# Side-chain chemistry at the surface of a putative thioesterase

A protein surface that mixes charged and nonpolar groups poses a chemical problem: a binder must cover the greasy parts without stripping water from charges it cannot pair. The site considered here, on a putative thioesterase superfamily protein from Bacillota, is such a surface, built from helices, strands and loops. Every structure and outcome below is computed, so experiments might show different effects on binding.

Target sequence: MSKVILSEVMMPSQTNPSGNVHGGELMKMMDSTAYAAARKYAKTNVVTARVDELEFHTPIMIGDLVTCTAEVIYVGHSSIEVAVNVEVEALDLGSSTPVHALSAYFTMVALDRNGRPRPVPPLKLETEEAKAAFEEGRKRHEMYHERKKMKQNKQ

Starting binder sequence: RYRDFFSALRKVDKSEVEDFLEAFLENDNVREIRLSDDLVFAVDRDDKKVEIDVFYGGYAFGGFYLNIDVVFSFVDFFFDYYSSHFDRFRE

The predicted pose of the binder on its target:
Amino acid sequence: MSKVILSEVMMPSQTNPSGNVHGGELMKMMDSTAYAAARKYAKTNVVTARVDELEFHTPIMIGDLVTCTAEVIYVGHSSIEVAVNVEVEALDLGSSTPVHALSAYFTMVALDRNGRPRPVPPLKLETEEAKAAFEEGRKRHEMYHERKKMKQNKQ
Amino acid sequence: RYRDFFSALRKVDKSEVEDFLEAFLENDNVREIRLSDDLVFAVDRDDKKVEIDVFYGGYAFGGFYLNIDVVFSFVDFFFDYYSSHFDRFRE
């Protein structure tokens, strides 16, 4: 329920002249996948408020099959943290092993019709993996809050 | 509040933000740009990471904590995102 998978073959319009897929196109695909996961969870409009820990591990080329997996791993009061992982598979004849290409954490905020944050349901933590992921998400959220509080005080 | 924030962002020339980020990366005394009366981008560097905070009306509306080598890809995403996803907010 809290997991969404989208796959797409990279097209020429998504690449630079050397055949590398633009980072912005990959971020857009990741965001669309995270949006779907958060939307299904919250059952209301959501917007992307933060993108954290984004790293590129391998280039993605025209013609590659890109698979984004988005999973809700932490929720606050009105925020939903979605872990997004991207695998790439070169579709050459004879190559079929996906390789980890990108990951990031997307923090989504659930909004009412007036554009104000609204509460989201609590996340059910049924495995030790889910509990560990939730604890790591709590730590990230606390760090974001502390840094934001310091900067608002300067403003 | 988010509706007003997205409307303000749609009026921003992303090249101003790109120029600001270049200046920040060359000289880390340049840490803030005011893009309108209500809209401010602030940046800080933490080792290989850059934190970008977006303030509207004095309140934080967005925050990004990114590896330094993807900062300019972020600009393309950020402005494409708010241009193309404004309608999701218009329910």

The starting design, a 91-residue minibinder, has no reliably predicted position on the target. Each step edits the parent, meaning the best design so far, and is compared with it. Edits always refer to the binder.

## The binder's third helix and its surroundings

Step 1 combines F55M in strand 3 with S73P in helix 3, and predicted binding stays about the same. Met55 finds no lasting partner, while Pro73 only grazes the target's Met27. The parent has no settled pose for comparison, and neither edit is kept.

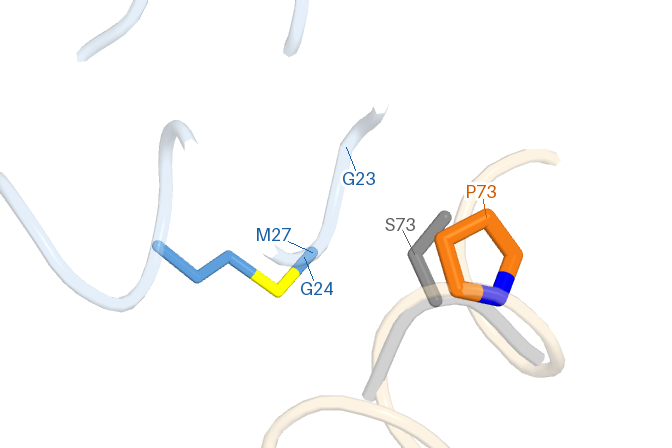
S73P beside the target's Gly23, Gly24 and Met27, with the old side chain in gray, the new one in orange and target residues in blue. Only one of the repeated predictions is pictured each time, with dashes for its possible hydrogen bonds; some don't hold up in repeat predictions, and the text doesn't count them.

In step 2, Y65R in strand 4 is predicted to weaken binding. An aromatic ring gives way to a flexible, positive side chain, but neither design sits reliably on the target, so contacts cannot explain the loss. Tyr65 stays.

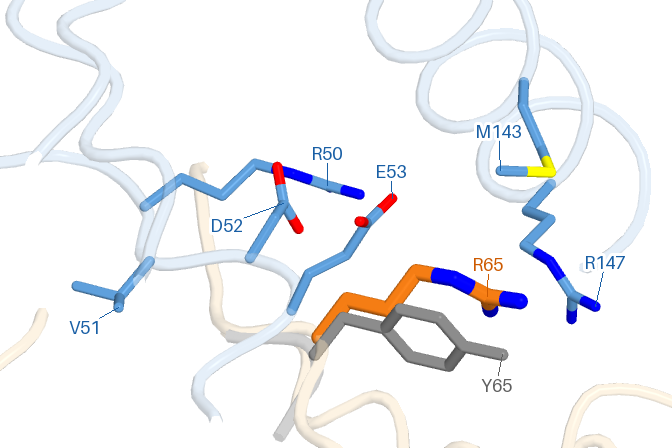
Y65R with the target's Arg50, Val51, Asp52, Glu53 and Arg147.

Step 3 tries R88N in helix 3, with little predicted effect. The shorter, neutral Asn88 makes no consistent contact with the target, and the parent stands.

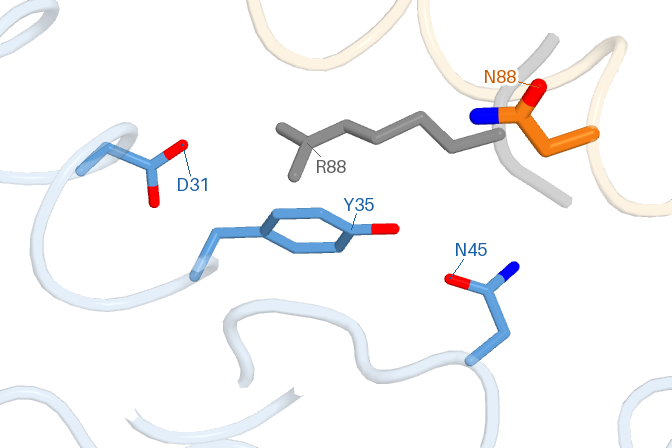
R88N with the target's Asp31, Tyr35 and Asn45.

Step 4 pairs D13Q, in a loop, with F77W, in helix 3, and leaves predicted binding essentially unchanged. Gln13 has no regular partner. Trp77 lies against the target's Met27, Lys28, Asp31 and Thr48, suggesting room for a large ring there, but the pair brings no net gain and is set aside.

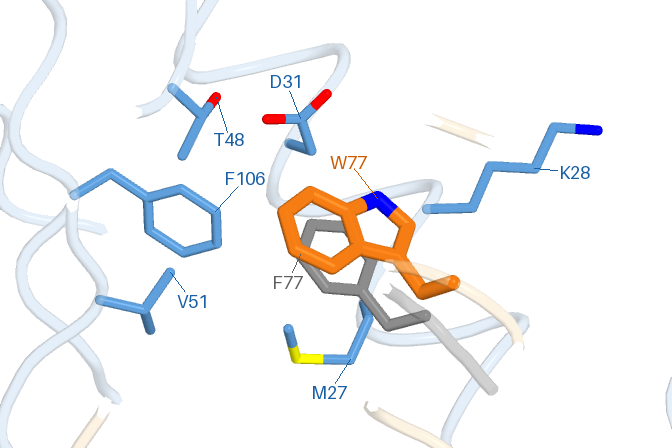
F77W among the target's Met27, Lys28, Asp31 and Thr48.

R88H, in step 5, is also predicted to bind about as well as the parent. Like asparagine, histidine fails to hold a target contact from this helix position, and Arg88 remains.

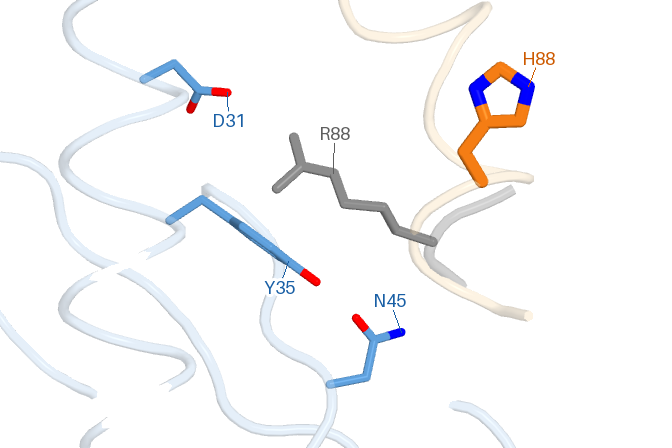
R88H with the target's Asp31, Tyr35 and Asn45.

## The binder's sheet and its flanking helices

Step 6 places E51I in strand 3, and the variant is predicted to bind more weakly. Isoleucine generally suits a strand, but it removes a negative charge. With no dependable pose before or after, the cause cannot be traced to a contact. The edit is dropped.

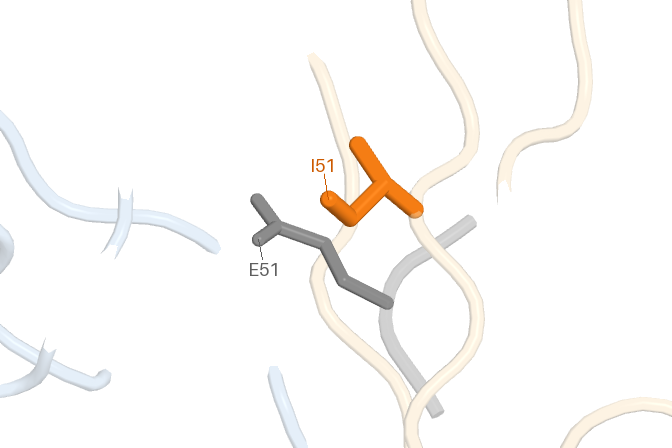
E51I, with the old binder laid onto the new pose and no target residue near enough to draw.

In step 7, F74Y in helix 3 makes no appreciable difference to predicted binding. The added hydroxyl leaves the binder's placement uncertain, and Phe74 is retained.

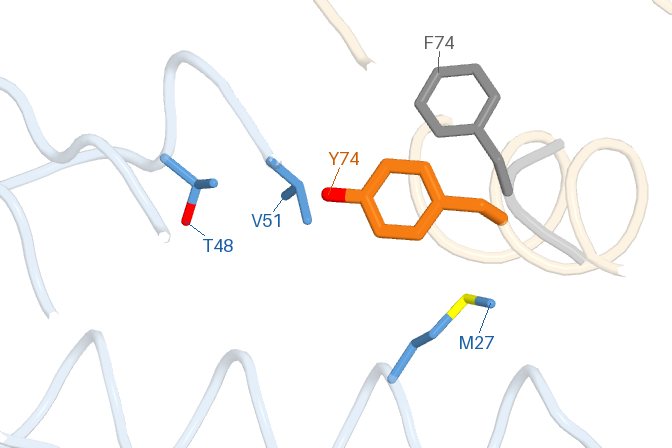
F74Y with the target's Met27, Thr48 and Val51.

Step 8 makes F6L in helix 1, and predicted binding holds level. Exchanging the ring for a smaller, branched hydrocarbon does not settle the pose, so the starting design remains the parent.

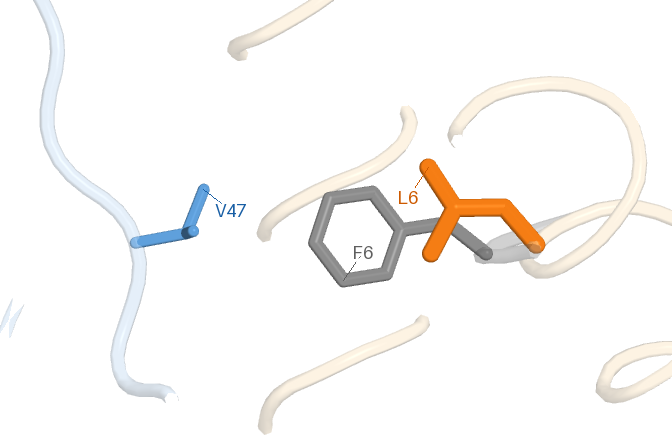
F6L beside the target's Val47.

Step 9 reverses a charge in strand 1 with E32R, which is predicted to strengthen binding. The binder now takes a defined position, with Arg32 resting against the target's C-terminal Gln155 and hydrogen-bonding to its backbone. Arginine's long side chain can donate such a bond, whereas glutamate's carboxylate cannot. That may contribute, although a contact at a chain end is a thin explanation for a whole pose. E32R is carried forward.

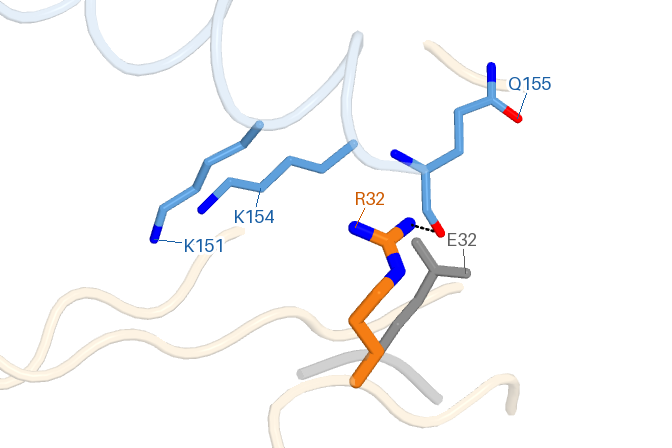
E32R with the target's Lys151, Lys154 and Gln155.

## The Met27 helix and the region around Arg50

In step 10, F77Q in helix 3 is predicted to weaken binding. In the new parent, Phe77 covers the target's Met27, Lys28 and Asp31, all on one helix. With glutamine, the pose becomes uncertain again. A polar amide is probably a poor substitute for a ring against methionine and the hydrocarbon stem of lysine, and the edit is discarded.

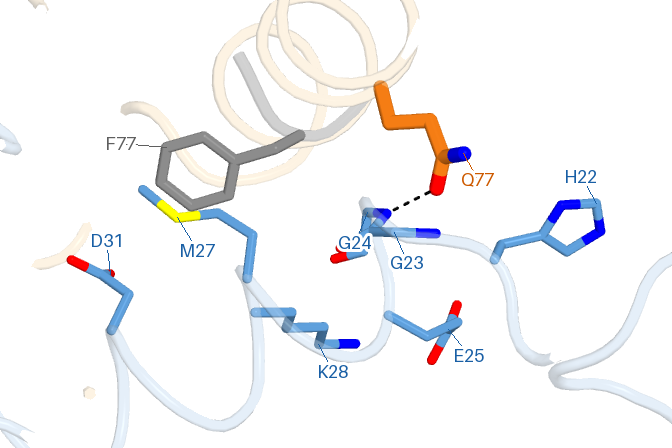
F77Q with the target's Gly23, Gly24, Met27, Lys28 and Asp31.

Step 11 introduces E51P in strand 3, and the design is predicted to bind much more weakly. The parent's Glu51 forms salt bridges with the target's Arg50, Arg147 and Lys151, and also leans on Arg147. The proline variant has no reliable pose. Both isoleucine and proline remove the acid, which suggests that this basic patch favors a negative partner; proline may also distort the strand. Glu51 stays.

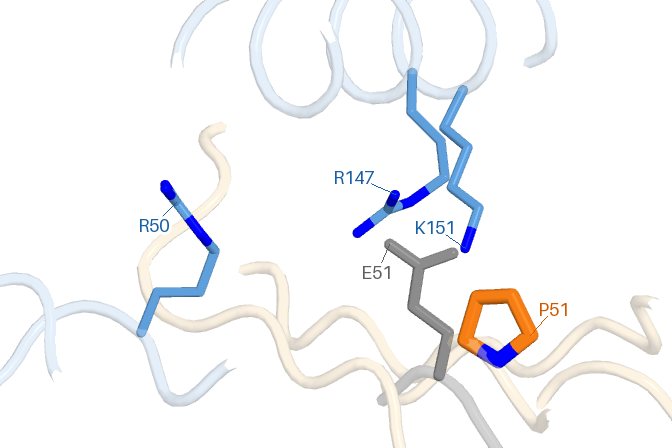
E51P with the target's Arg50, Arg147 and Lys151.

V43D, made in strand 2 in step 12, is predicted to weaken binding sharply. Val43 only brushes the target's Lys151, so its contacts do not explain the size of the loss or the disappearance of a defined pose. Aspartate is a poor strand former and is costly to bury, so the damage may lie in the binder's own fold. The parent is kept.

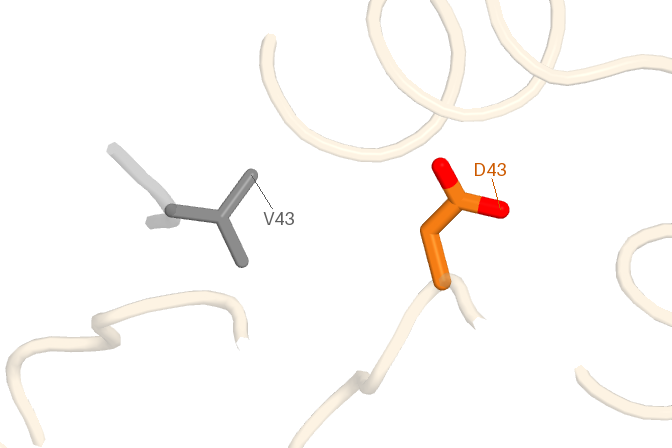
V43D, with the variant laid onto the earlier design's pose and no target residue near enough to draw.

Step 13 tests F77V in helix 3, and the variant is predicted to bind more weakly. The ring's contacts with the target's Met27, Lys28 and Asp31 give way to an unresolved pose. Valine is nonpolar but short and less comfortable in a helix, so hydrophobicity alone appears insufficient here. Phe77 is retained.

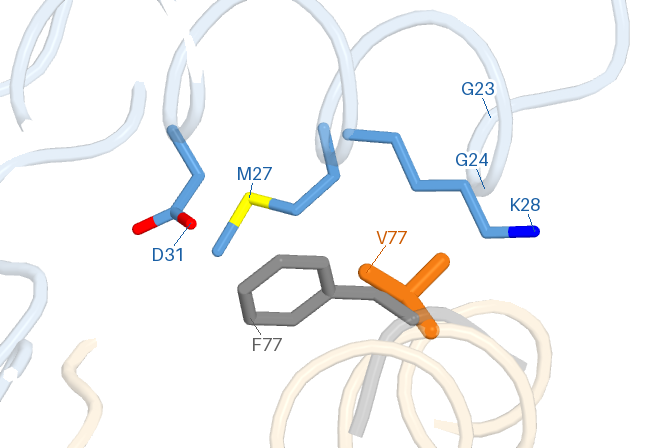
F77V with the target's Gly23, Gly24, Met27, Lys28 and Asp31.

Step 14 combines E51D in strand 3 with G63E in strand 4, and the design is predicted to bind far more tightly. The shorter Asp51 keeps the salt bridge to the target's Lys151 but gives up Arg50 and Arg147. Glu63 preserves the backbone hydrogen bonds that glycine made to the target's Ala49 and Val51, which join the two proteins strand to strand. Its new side chain also lies along Arg50 and forms a salt bridge with it.

Elsewhere, the binder's Phe74, Phe86 and Phe89 gain contacts with the target's Met27, Leu111 and Asn45, respectively. The binder's Arg32 leaves Gln155, its Asp53 loses the salt bridge to Arg50, and its Phe55 leaves Gln152. Placing an acid directly on the paired strand plausibly steadies the interface, but neither edit is tested alone, so the credit belongs to the pair. Both are carried forward.

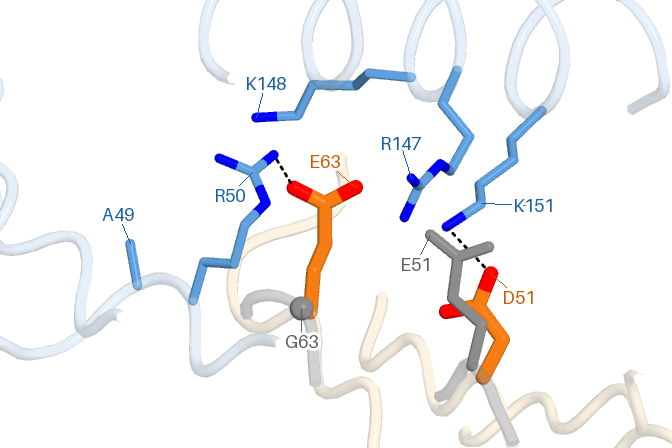
G63E and E51D with the target's Ala49, Arg50, Arg147, Lys148 and Lys151.

## From the target's Phe56 to its C-terminal helix

In step 15, the loop edit V70F is predicted to weaken binding. Val70 nestles against the target's Met27 and Phe56, and phenylalanine keeps these contacts while also reaching Leu54. Farther away, the binder's Phe89 trades the target's Asn45 for Leu111, which Phe86 no longer touches. The larger ring may disturb how helix 3 is seated, though the contacts alone do not settle this. Val70 stays.

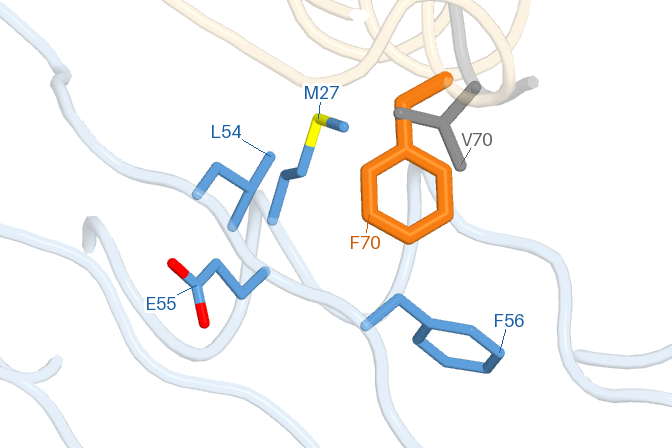
V70F with the target's Met27, Leu54, Glu55 and Phe56.

Step 16 makes F77I in helix 3, with much weaker binding predicted. Ile77 touches the target's Gly24 and Met27 but misses Lys28 and Asp31, and the pose shifts. The binder's Ser73 and Phe74 part from Gly23 and Met27, and its Lys49 loses a salt bridge to Glu55. New contacts, including the binder's Leu66 with Val51 and His85 with Tyr35, do not compensate. As with valine, a branched side chain seems unable to replace the broad ring, and the edit is rejected.

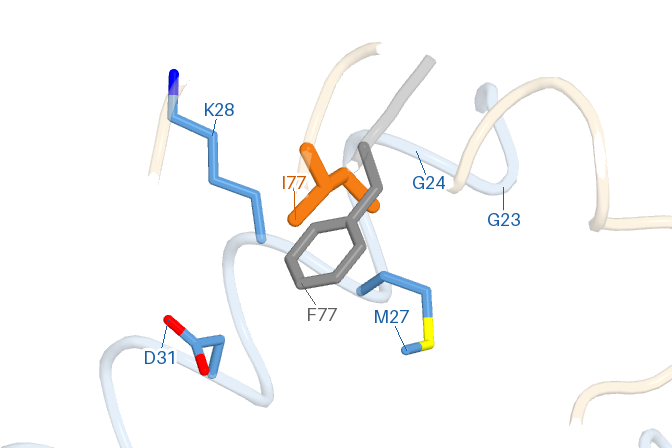
F77I with the target's Gly23, Gly24, Met27, Lys28 and Asp31.

Step 17 changes helix 3 with both F74E and F77A, and is predicted to weaken binding greatly. Both parent rings touch the target's Met27, and neither replacement does. In a shifted pose, Glu74 meets His22 and hydrogen-bonds to the backbone of Gly23, while Ala77 reaches only Gly24. The binder's Val70 also loses Met27 and Phe56, and its Lys49 exchanges the target's Glu55 for Asp52 and the backbone of Glu53. The nonpolar cluster around Met27 appears to come apart, although the loss cannot be divided between the edits. Neither is kept.

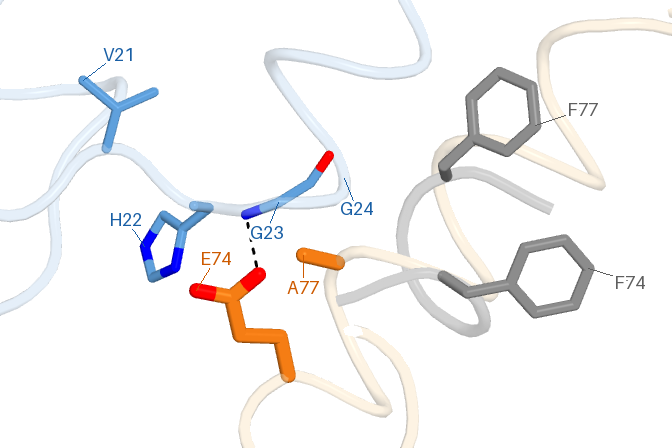
F77A and F74E with the target's Val21, His22, Gly23 and Gly24, the old binder being laid onto the new pose.

In step 18, A60M in strand 4 is predicted to strengthen binding. Ala60 only skims the target's Lys148. Met60 extends along Lys148, Lys151 and Gln152 in the C-terminal helix and makes a backbone hydrogen bond with Gln152. The binder's Phe55 also comes to rest against Lys151 and Gln152. These target residues have polar tips but hydrocarbon stems, which a long, flexible methionine can probably cover while leaving the tips in water. The edit is kept.

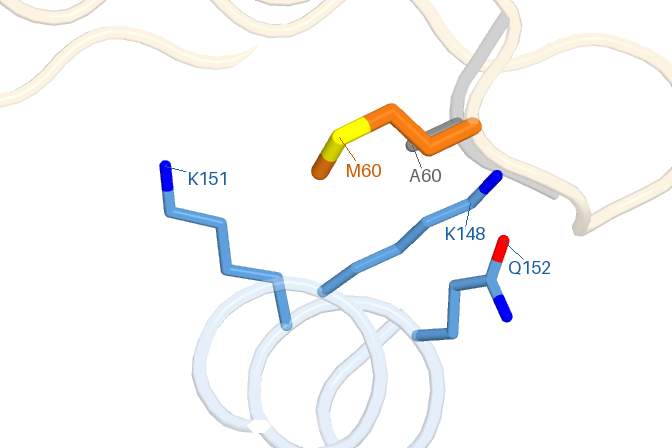
A60M with the target's Lys148, Lys151 and Gln152.

## The assembled interface

The design from step 18 is the best overall, carrying E32R, E51D, A60M and G63E. It is predicted to bind far more tightly than the starting design, and its interface is modelled with confidence.

Final binder sequence: RYRDFFSALRKVDKSEVEDFLEAFLENDNVRRIRLSDDLVFAVDRDDKKVDIDVFYGGYMFGEFYLNIDVVFSFVDFFFDYYSSHFDRFRE

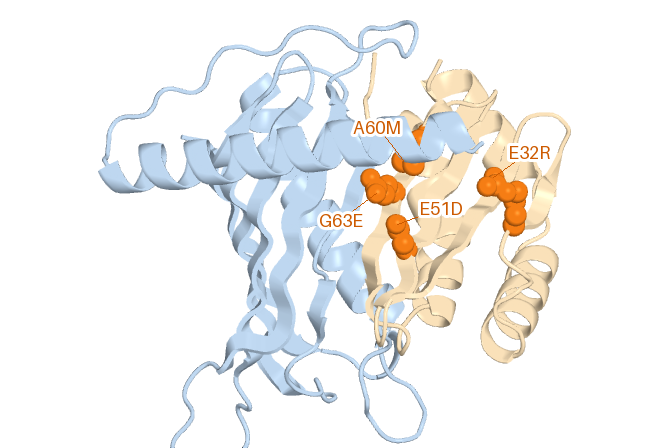
The whole final complex, with the target in pale blue, the binder in pale orange and side chains that differ from the start as orange spheres.

The predictions favor a binder that pairs a strand with the target's Ala49 and Val51, here through the backbones of Glu63 and Tyr65, and offers acids to the neighboring basic patch. In the final model, Glu63 reaches the target's Arg50, Arg147 and Lys151, while the binder's Asp51 and Asp53 also pair with Lys151. A long nonpolar side chain at binder position 60, accompanied by Phe55, suits the stems along the target's C-terminal helix. Arg32 improves predicted binding when introduced, but its target contact does not persist.

Around the target's Met27, the predictions favor a compact valine at binder position 70 and aromatic rings at 74 and 77. Position 77 has the clearest evidence: glutamine, valine and isoleucine all weaken predicted binding, while tryptophan appears tolerated, though only in an early paired edit.

Other modelled contacts extend the interface, with less evidence about what each needs. The binder's Tyr81, His85 and Arg88 make polar contacts with the target's Asp31, its Tyr2 and Phe86 cover Leu111, and its Glu91 pairs with Arg113.

The changes to avoid, according to these predictions, are shrinking the ring at binder position 77, enlarging Val70 to phenylalanine, removing the acid at 51, and putting aspartate at 43 or arginine at 65.